Client: What chemical problem does this site on a bacterial DUF192 domain-containing protein pose?

Consultant: It mixes oily and polar surfaces. A binder must cover exposed phenylalanines on a helix and nearby loops while accommodating charged and hydroxyl-bearing neighbours. All structures and binding changes here come from computation, not laboratory measurement.

Client: The target sequence is: MIIENKTKGTTLTNKCRVANTFFSRLKGLLGSSSLESGHGLLLVNDKSVHTFFMQFAIDIIYIDSELNVIKLYPNMVPSRMSRYVSKTAYILEVPVGTIGHTQTMVGDQLIFIDENF

The starting design, a 94-residue minibinder, is: GLSDDELLERLLESLKEFFEENPDAPKEEIIDYVFKVVFLAGIVAEGNKELYKRYKKRARKILKENGMSDEEIEEIFKEAKKQAKEFLKLMKEQ

Backbone model:
């Protein structure tokens, strides 16, 4: 899956995996030593995220059901719980620095592209 | 890094923060969030019965103060601990 920032004309991830079950969302990136550039993890139907037991920091992007960015956590370190935001429909996890170099801001509109549809 | 006690303290603060910031959350969302936090606490406290017992006492107080029934709370604790053990078992097998 590809996720682009339509507002800024930048790409957030071109190798995004999807986590859509309780255990897959909670597992997240556990056991990984890093998240490679261009990769991402999209948590579907989730409103908060944790970094408990992770080995590296990530950038976190909250997205509503209309694909607007509603909250950002640049450089979220391990062993944290993010804030619960009721209107969140998706949470995107990407490498540290992705928010900055894509110029992503609250209010930007994203687009999800599933190449296998 | 952080001790198990420090991790559990962060999880307790996450419960308080949730109720403070989401006073109108629907019951389903409350149960989902509380389950996630208690599940993580079960992982953090795995193998330490005394630590988990202390965490549950403090978490129960917060949950009751915010309108959850004893029945709801005990079911969440029971199911969250069960699923935390199953999750850890699966993670070790990978």
């Amino acid at each position: 899956m590809i996720i682009e920032n339509k507002t800024k004309g930048t790409t957030l991830t071109n190798k995004c995996r999807v986590a859509n079950t309780f255990f897959s969302r909670l597992k997240g990136l556990l056991g990984s030593s890093s998240l490679e550039s261009g990769h991402g993890l999209l948590l579907v139907n989730d409103k908060s995220v944790h970094t408990f037991f992770m080995q590296f920091a990530i950038d976190i992007i909250y997205i509503d059901s209309e694909l607007n960015v509603i909250k950002l956590y640049p450089n979220m370190v391990p062993s944290r719980m993010s804030r619960y935001v009721s209107k969140t429909a998706y949470i995107l996890e990407v490498p540290v620095g992705t928010i900055g170099h894509t110029q992503t801001m609250v209010g930007d509109q994203l687009i999800f592209i599933d190449e296998n549809f | 890094g952080l001790s198990d006690d420090e991790l559990l303290e962060r999880l307790l603060e996450s419960l308080k923060e949730f109720f403070e910031e989401n006073p109108d959350a629907p019951k389903e969302e409350i149960i989902d969030y509380v389950f996630k936090v208690v599940f993580l606490a079960g992982i953090v406290a795995e193998g330490n019965k005394e630590l988990y017992k202390r965490y549950k006492k403090r978490a129960r107080k917060i949950l009751k103060e915010n309108g959850m029934s004893d029945e709801e709370i005990e079911e969440i604790f029971k199911e969250a601990k069960k699923q935390a053990k199953e999750f850890l078992k699966l993670m070790k097998e990978q």

Each design builds on the running best and is compared with it. In the binder's first helix, Leu7 rests against target Phe52 and Ser79. What's Leu7 to Met likely to do to binding?

Consultant: Likely enhance it, so Met7 is carried forward. It keeps target Phe52 and reaches Phe53 in place of Ser79. The longer, flexible side chain probably fits this aromatic pair better.

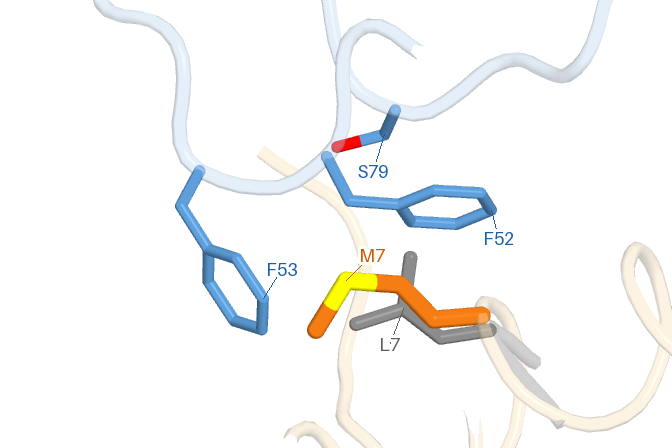
Leu7 to Met beside target Phe52, Phe53 and Ser79, with the old side chain gray, the new one orange and target residues blue. In every panel, a dashed line is a polar contact in that particular model; the description keeps to bonds found in a majority of the models.

Client: Binder Phe39, in the second helix, contacts target Phe22, Phe23 and Leu26. Does Phe39 to Lys strengthen binding?

Consultant: No, predicted binding gets weaker. Lysine only grazes target Phe22. A slim, charged side chain is presumably a poor cover for this oily patch.

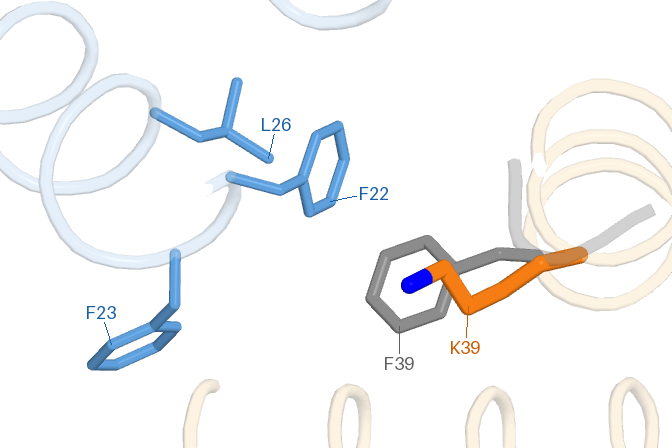
Phe39 to Lys beside target Phe22, Phe23 and Leu26.

Client: Glu17, in the binder's first helix, forms a salt bridge with target Arg83. How would you classify Glu17 to Asp?

Consultant: As neutral in the predictions, so Glu17 stays. Aspartate keeps the salt bridge, suggesting that either acid can reach the flexible arginine.

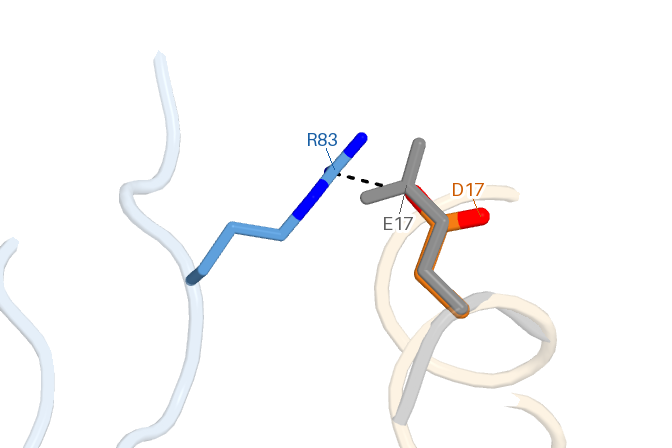
Glu17 to Asp beside target Arg83.

Client: Back to binder Phe39, against target Phe22, Phe23 and Leu26. True or false: Phe39 to Arg would favor binding.

Consultant: False; it is predicted to disfavor binding. Arginine touches target Phe22 and Leu26 but misses Phe23. As with lysine, placing a charge among nonpolar groups is the likely cost.

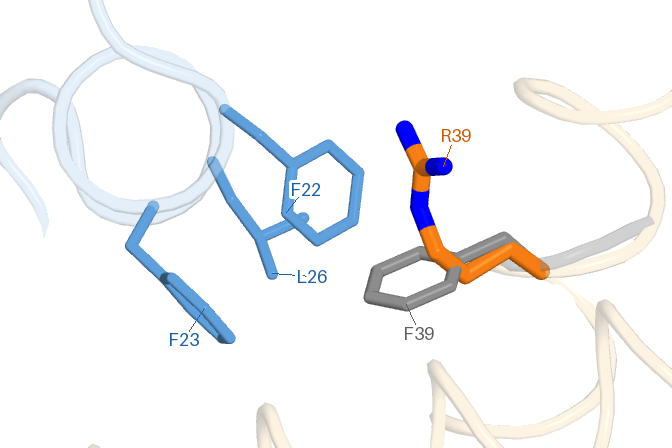
Phe39 to Arg beside target Phe22, Phe23 and Leu26.

Client: Now Arg10 to Trp, Glu29 to Leu and Leu40 to Asn together. Binder Arg10 lies against target Arg80, Glu29 hydrogen-bonds to target Tyr84 and Ser86, and Leu40 contacts target Leu26, His50 and Met81. How does predicted affinity change?

Consultant: It falls sharply, and the binder has no reliable modelled placement, so there are no new contacts to interpret. Added bulk, lost hydrogen bonding or a polar amide in an oily spot could each contribute.

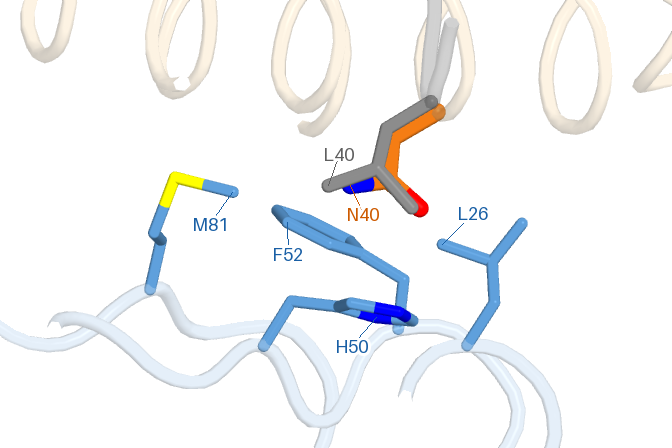
Leu40 to Asn with target Leu26, His50, Phe52 and Met81.

Client: Next, Tyr33 to Phe, Phe39 to Leu and Leu40 to Ile, all in the binder's second helix. Tyr33 touches target Met81 and Tyr84, Phe39 target Phe22, Phe23 and Leu26, and Leu40 target Leu26, His50 and Met81. What happens to complex formation?

Consultant: It is predicted to be about unchanged, and the running best stands. Phe33 trades target Met81 for Ser48, Leu39 loses target Phe23, and Ile40 trades target Met81 for Phe52 and Phe53. Staying hydrophobic may make the set tolerable, though gains could mask losses.

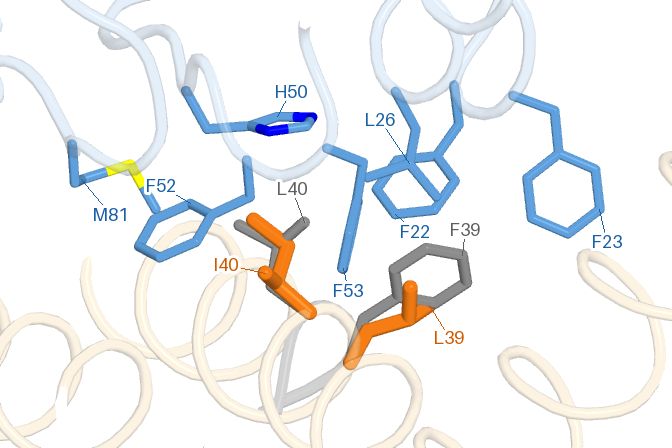
Leu40 to Ile and Phe39 to Leu among target Phe22, Phe23, Leu26, His50, Phe52, Phe53 and Met81.

Client: Binder Phe18 leans on target Tyr84. Binder Lys36 forms a salt bridge with target Asp46, hydrogen-bonds to Ser48 and touches Met81, while binder Glu86 has no consistent partner. What are Phe18 to Leu, Lys36 to Val and Glu86 to Trp likely to do together?

Consultant: Likely diminish binding greatly. Leu18 still meets target Tyr84 and Trp86 reaches target Phe23, but Val36 only brushes the target. Losing the lysine's polar bonds is a plausible cause, although this design cannot separate the edits.

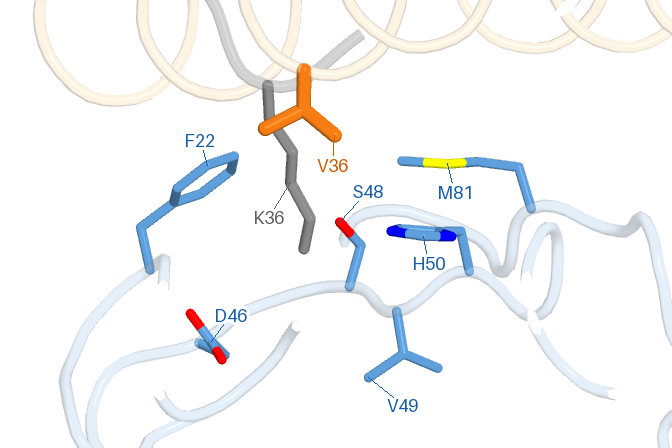
Lys36 to Val near target Phe22, Asp46, Ser48, Val49, His50 and Met81.

Client: Binder Leu2, Arg10 and Phe18 touch target Ser79, Arg80 and Tyr84, respectively. Do Leu2 to Ile, Arg10 to Tyr and Phe18 to Met together strengthen binding?

Consultant: No, modelled binding weakens. Each replacement keeps its partner, so the contacts offer no clear explanation.

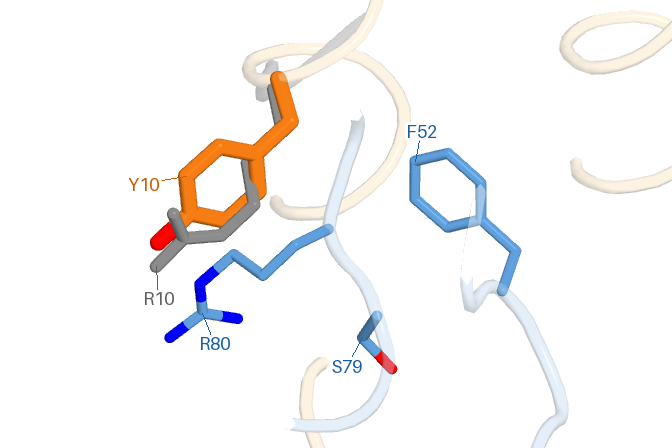
Arg10 to Tyr near target Phe52, Ser79 and Arg80.

Client: How would you classify Phe18 to Leu alone, where the binder's first helix meets target Tyr84?

Consultant: As affinity-reducing, by prediction. Leucine still touches target Tyr84, but an aromatic ring probably suits that neighbour better. The loss is smaller than when Val36 and Trp86 accompanied it, suggesting that one or both added harm.

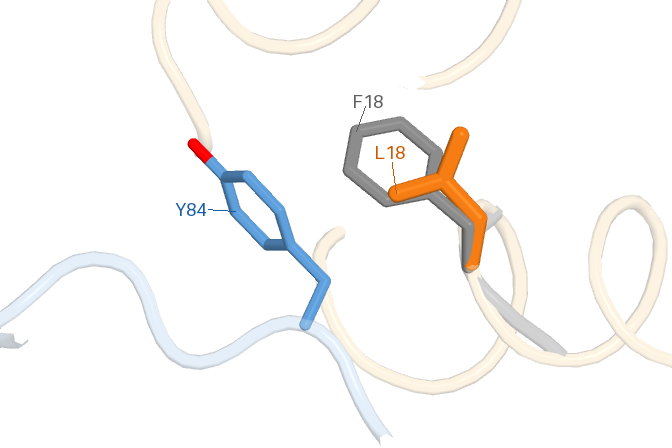
Phe18 to Leu beside target Tyr84.

Client: Binder Arg10, in the first helix, sits close to the equally positive target Arg80. True or false: Arg10 to Val would favor binding.

Consultant: True, in the model, and Val10 joins the running best. It touches target Phe52 as well as Arg80. Relief of repulsion and compact hydrophobic packing probably both help. Trp and Tyr also removed the charge in designs that fared worse, but they are bulkier and came with other edits.

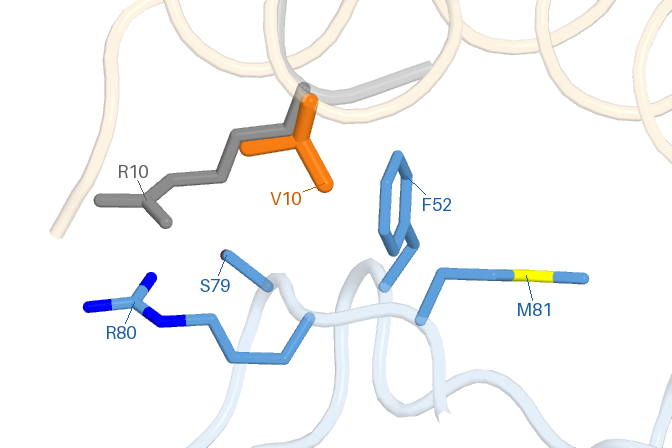
Arg10 to Val near target Phe52, Ser79, Arg80 and Met81.

Client: Ile43, in the binder's second helix, contacts target Phe53. How does predicted affinity respond to Ile43 to Gly?

Consultant: It falls. Glycine hardly reaches target Phe53, and binder Met7 loses that ring too. Removing the side chain probably uncovers the ring and may loosen the helix.

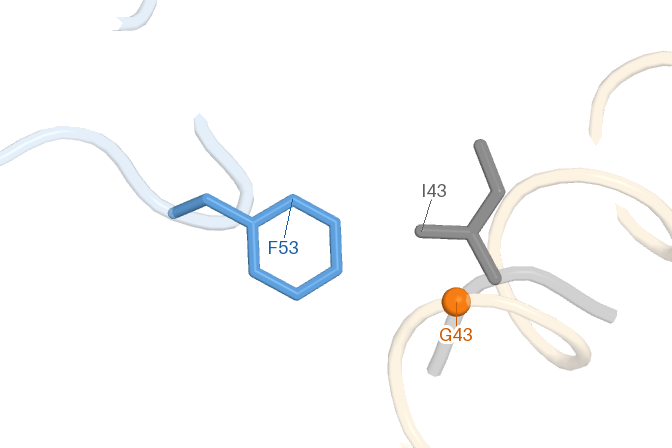
Ile43 to Gly beside target Phe53.

Client: Lys36, in the same helix, bonds to target Asp46 and Ser48 and lies along Leu26 and Met81. What does Lys36 to Ile alone do to complex formation?

Consultant: Complex formation is predicted to be strongly disfavored. Isoleucine contacts target Phe22 instead, with no salt bridge or hydrogen bonds to Ser48's backbone and side chain. This loop seems to need a long, positively charged hydrogen-bond donor, which also fits the design containing Val36.

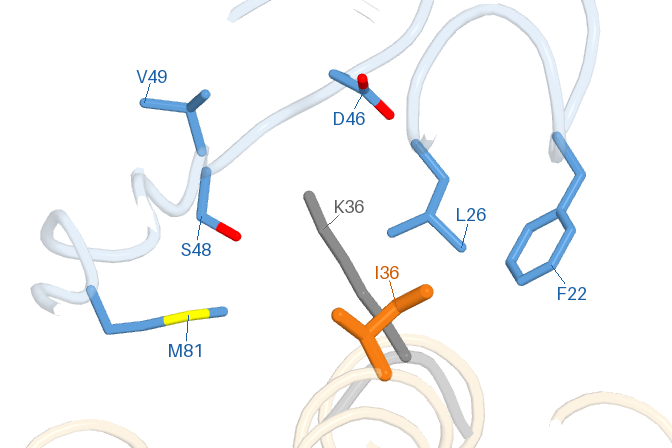
Lys36 to Ile near target Phe22, Leu26, Asp46, Ser48, Val49 and Met81.

Client: Asn22, in a binder loop, just skims target Tyr84 and Ser86. What's Asn22 to Trp likely to do to binding?

Consultant: Likely diminish it. Tryptophan settles against both, while binder Glu29 loses its hydrogen bond to target Ser86. The ring may crowd this polar edge, but that bond also disappears with distant edits, so the cause is uncertain.

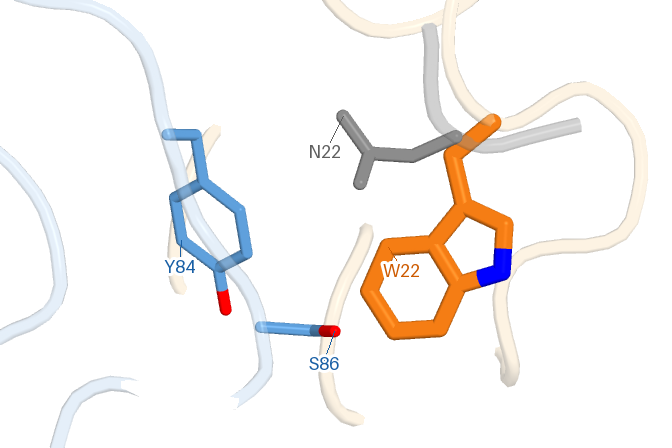
Asn22 to Trp beside target Tyr84 and Ser86.

Client: Binder Leu40, in the second helix, contacts target Leu26, His50 and Met81. Does Leu40 to Val strengthen binding?

Consultant: No, it is expected to weaken. Valine keeps target His50 and gains Phe52 but loses Leu26 and Met81. It seems too short to span the site, whereas the larger isoleucine kept Leu26 in a tolerated combination.

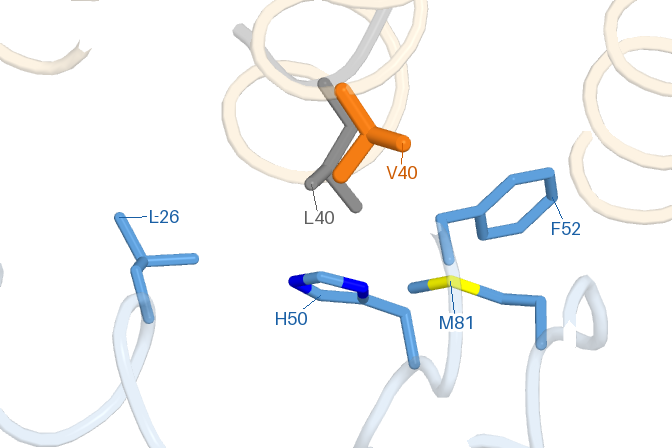
Leu40 to Val among target Leu26, His50, Phe52 and Met81.

Client: Binder Glu17 and Glu21 both form salt bridges with target Arg83, and binder Ile43 touches target Phe53. How would you classify Glu17 to Asp, Glu21 to Asp and Ile43 to Leu together?

Consultant: As affinity-enhancing in the predictions, so all are carried forward. The salt bridges and the Phe53 contact persist, and binder Asn22 gains a hydrogen bond to target Tyr84's backbone. Asp17 alone was neutral earlier, which hints at Asp21, Leu43 or the combination, but none can be singled out.

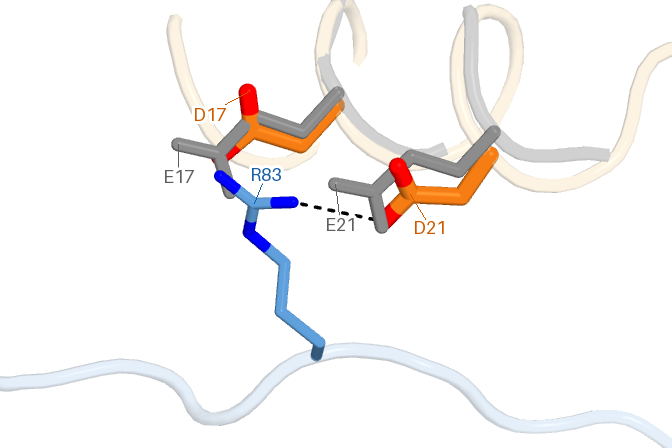
Glu17 to Asp and Glu21 to Asp beside target Arg83.

Client: Binder Ser14 touches target Met81, Asp21 pairs with target Arg83, and Phe39 covers target Phe22, Phe23 and Leu26. True or false: Ser14 to Thr, Asp21 to Thr and Phe39 to Gln together would favor binding.

Consultant: False; they are predicted to disfavor it strongly. Thr14 keeps target Met81, but Thr21 gives up the salt bridge and Gln39 misses target Phe23. Lost charge pairing and a polar group on the oily patch could both contribute.

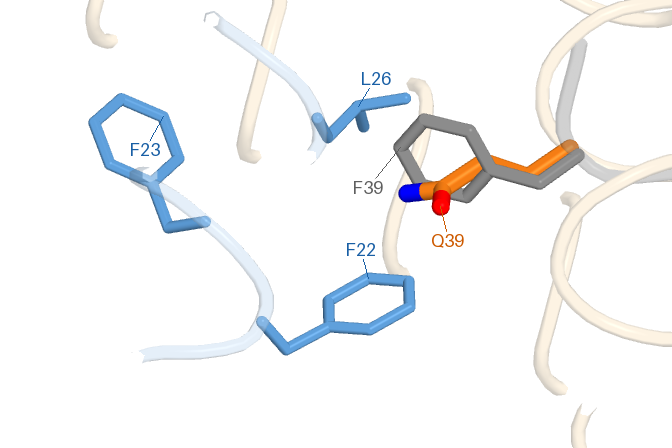
Phe39 to Gln beside target Phe22, Phe23 and Leu26.

Client: Which design is best overall?

Consultant: The one combining Leu7 to Met, Arg10 to Val, Glu17 to Asp, Glu21 to Asp and Ile43 to Leu. It has a confidently modelled interface and is predicted to bind far better than the starting design.

Its sequence is: GLSDDEMLEVLLESLKDFFEDNPDAPKEEIIDYVFKVVFLAGLVAEGNKELYKRYKKRARKILKENGMSDEEIEEIFKEAKKQAKEFLKLMKEQ

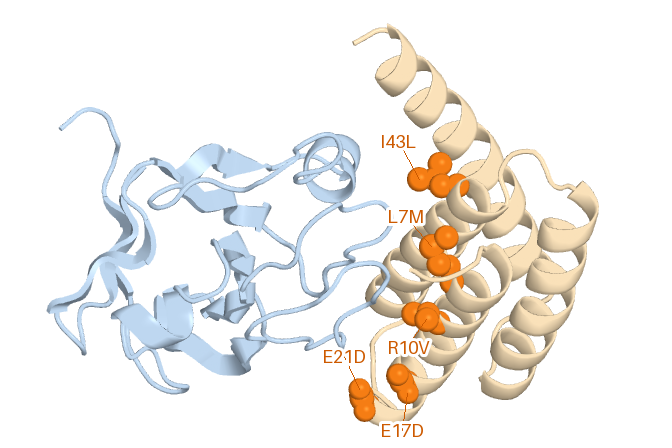
The whole final complex, with the target pale blue, the binder pale orange and side chains that differ from the start as orange spheres.

Client: So what does this target want from a binder?

Consultant: The predictions favor hydrophobic cover with well-placed charges. Binder Phe39 covers target Phe22, Phe23 and Leu26, and Leu40 spans target Leu26, His50 and Met81. Binder Met7, Val10 and Leu43 supply nonpolar side chains around target Phe52 and Phe53, while aromatic Phe18 meets target Tyr84. Among the polar contacts, keep binder Lys36 for target Asp46 and Ser48, and acids at binder positions 17 and 21 for target Arg83.

They argue against a branched hydrophobic residue at binder position 36, positive charge at 10 or 39, leucine at 18, tryptophan at 22, and shrinking the side chains at 40 or 43.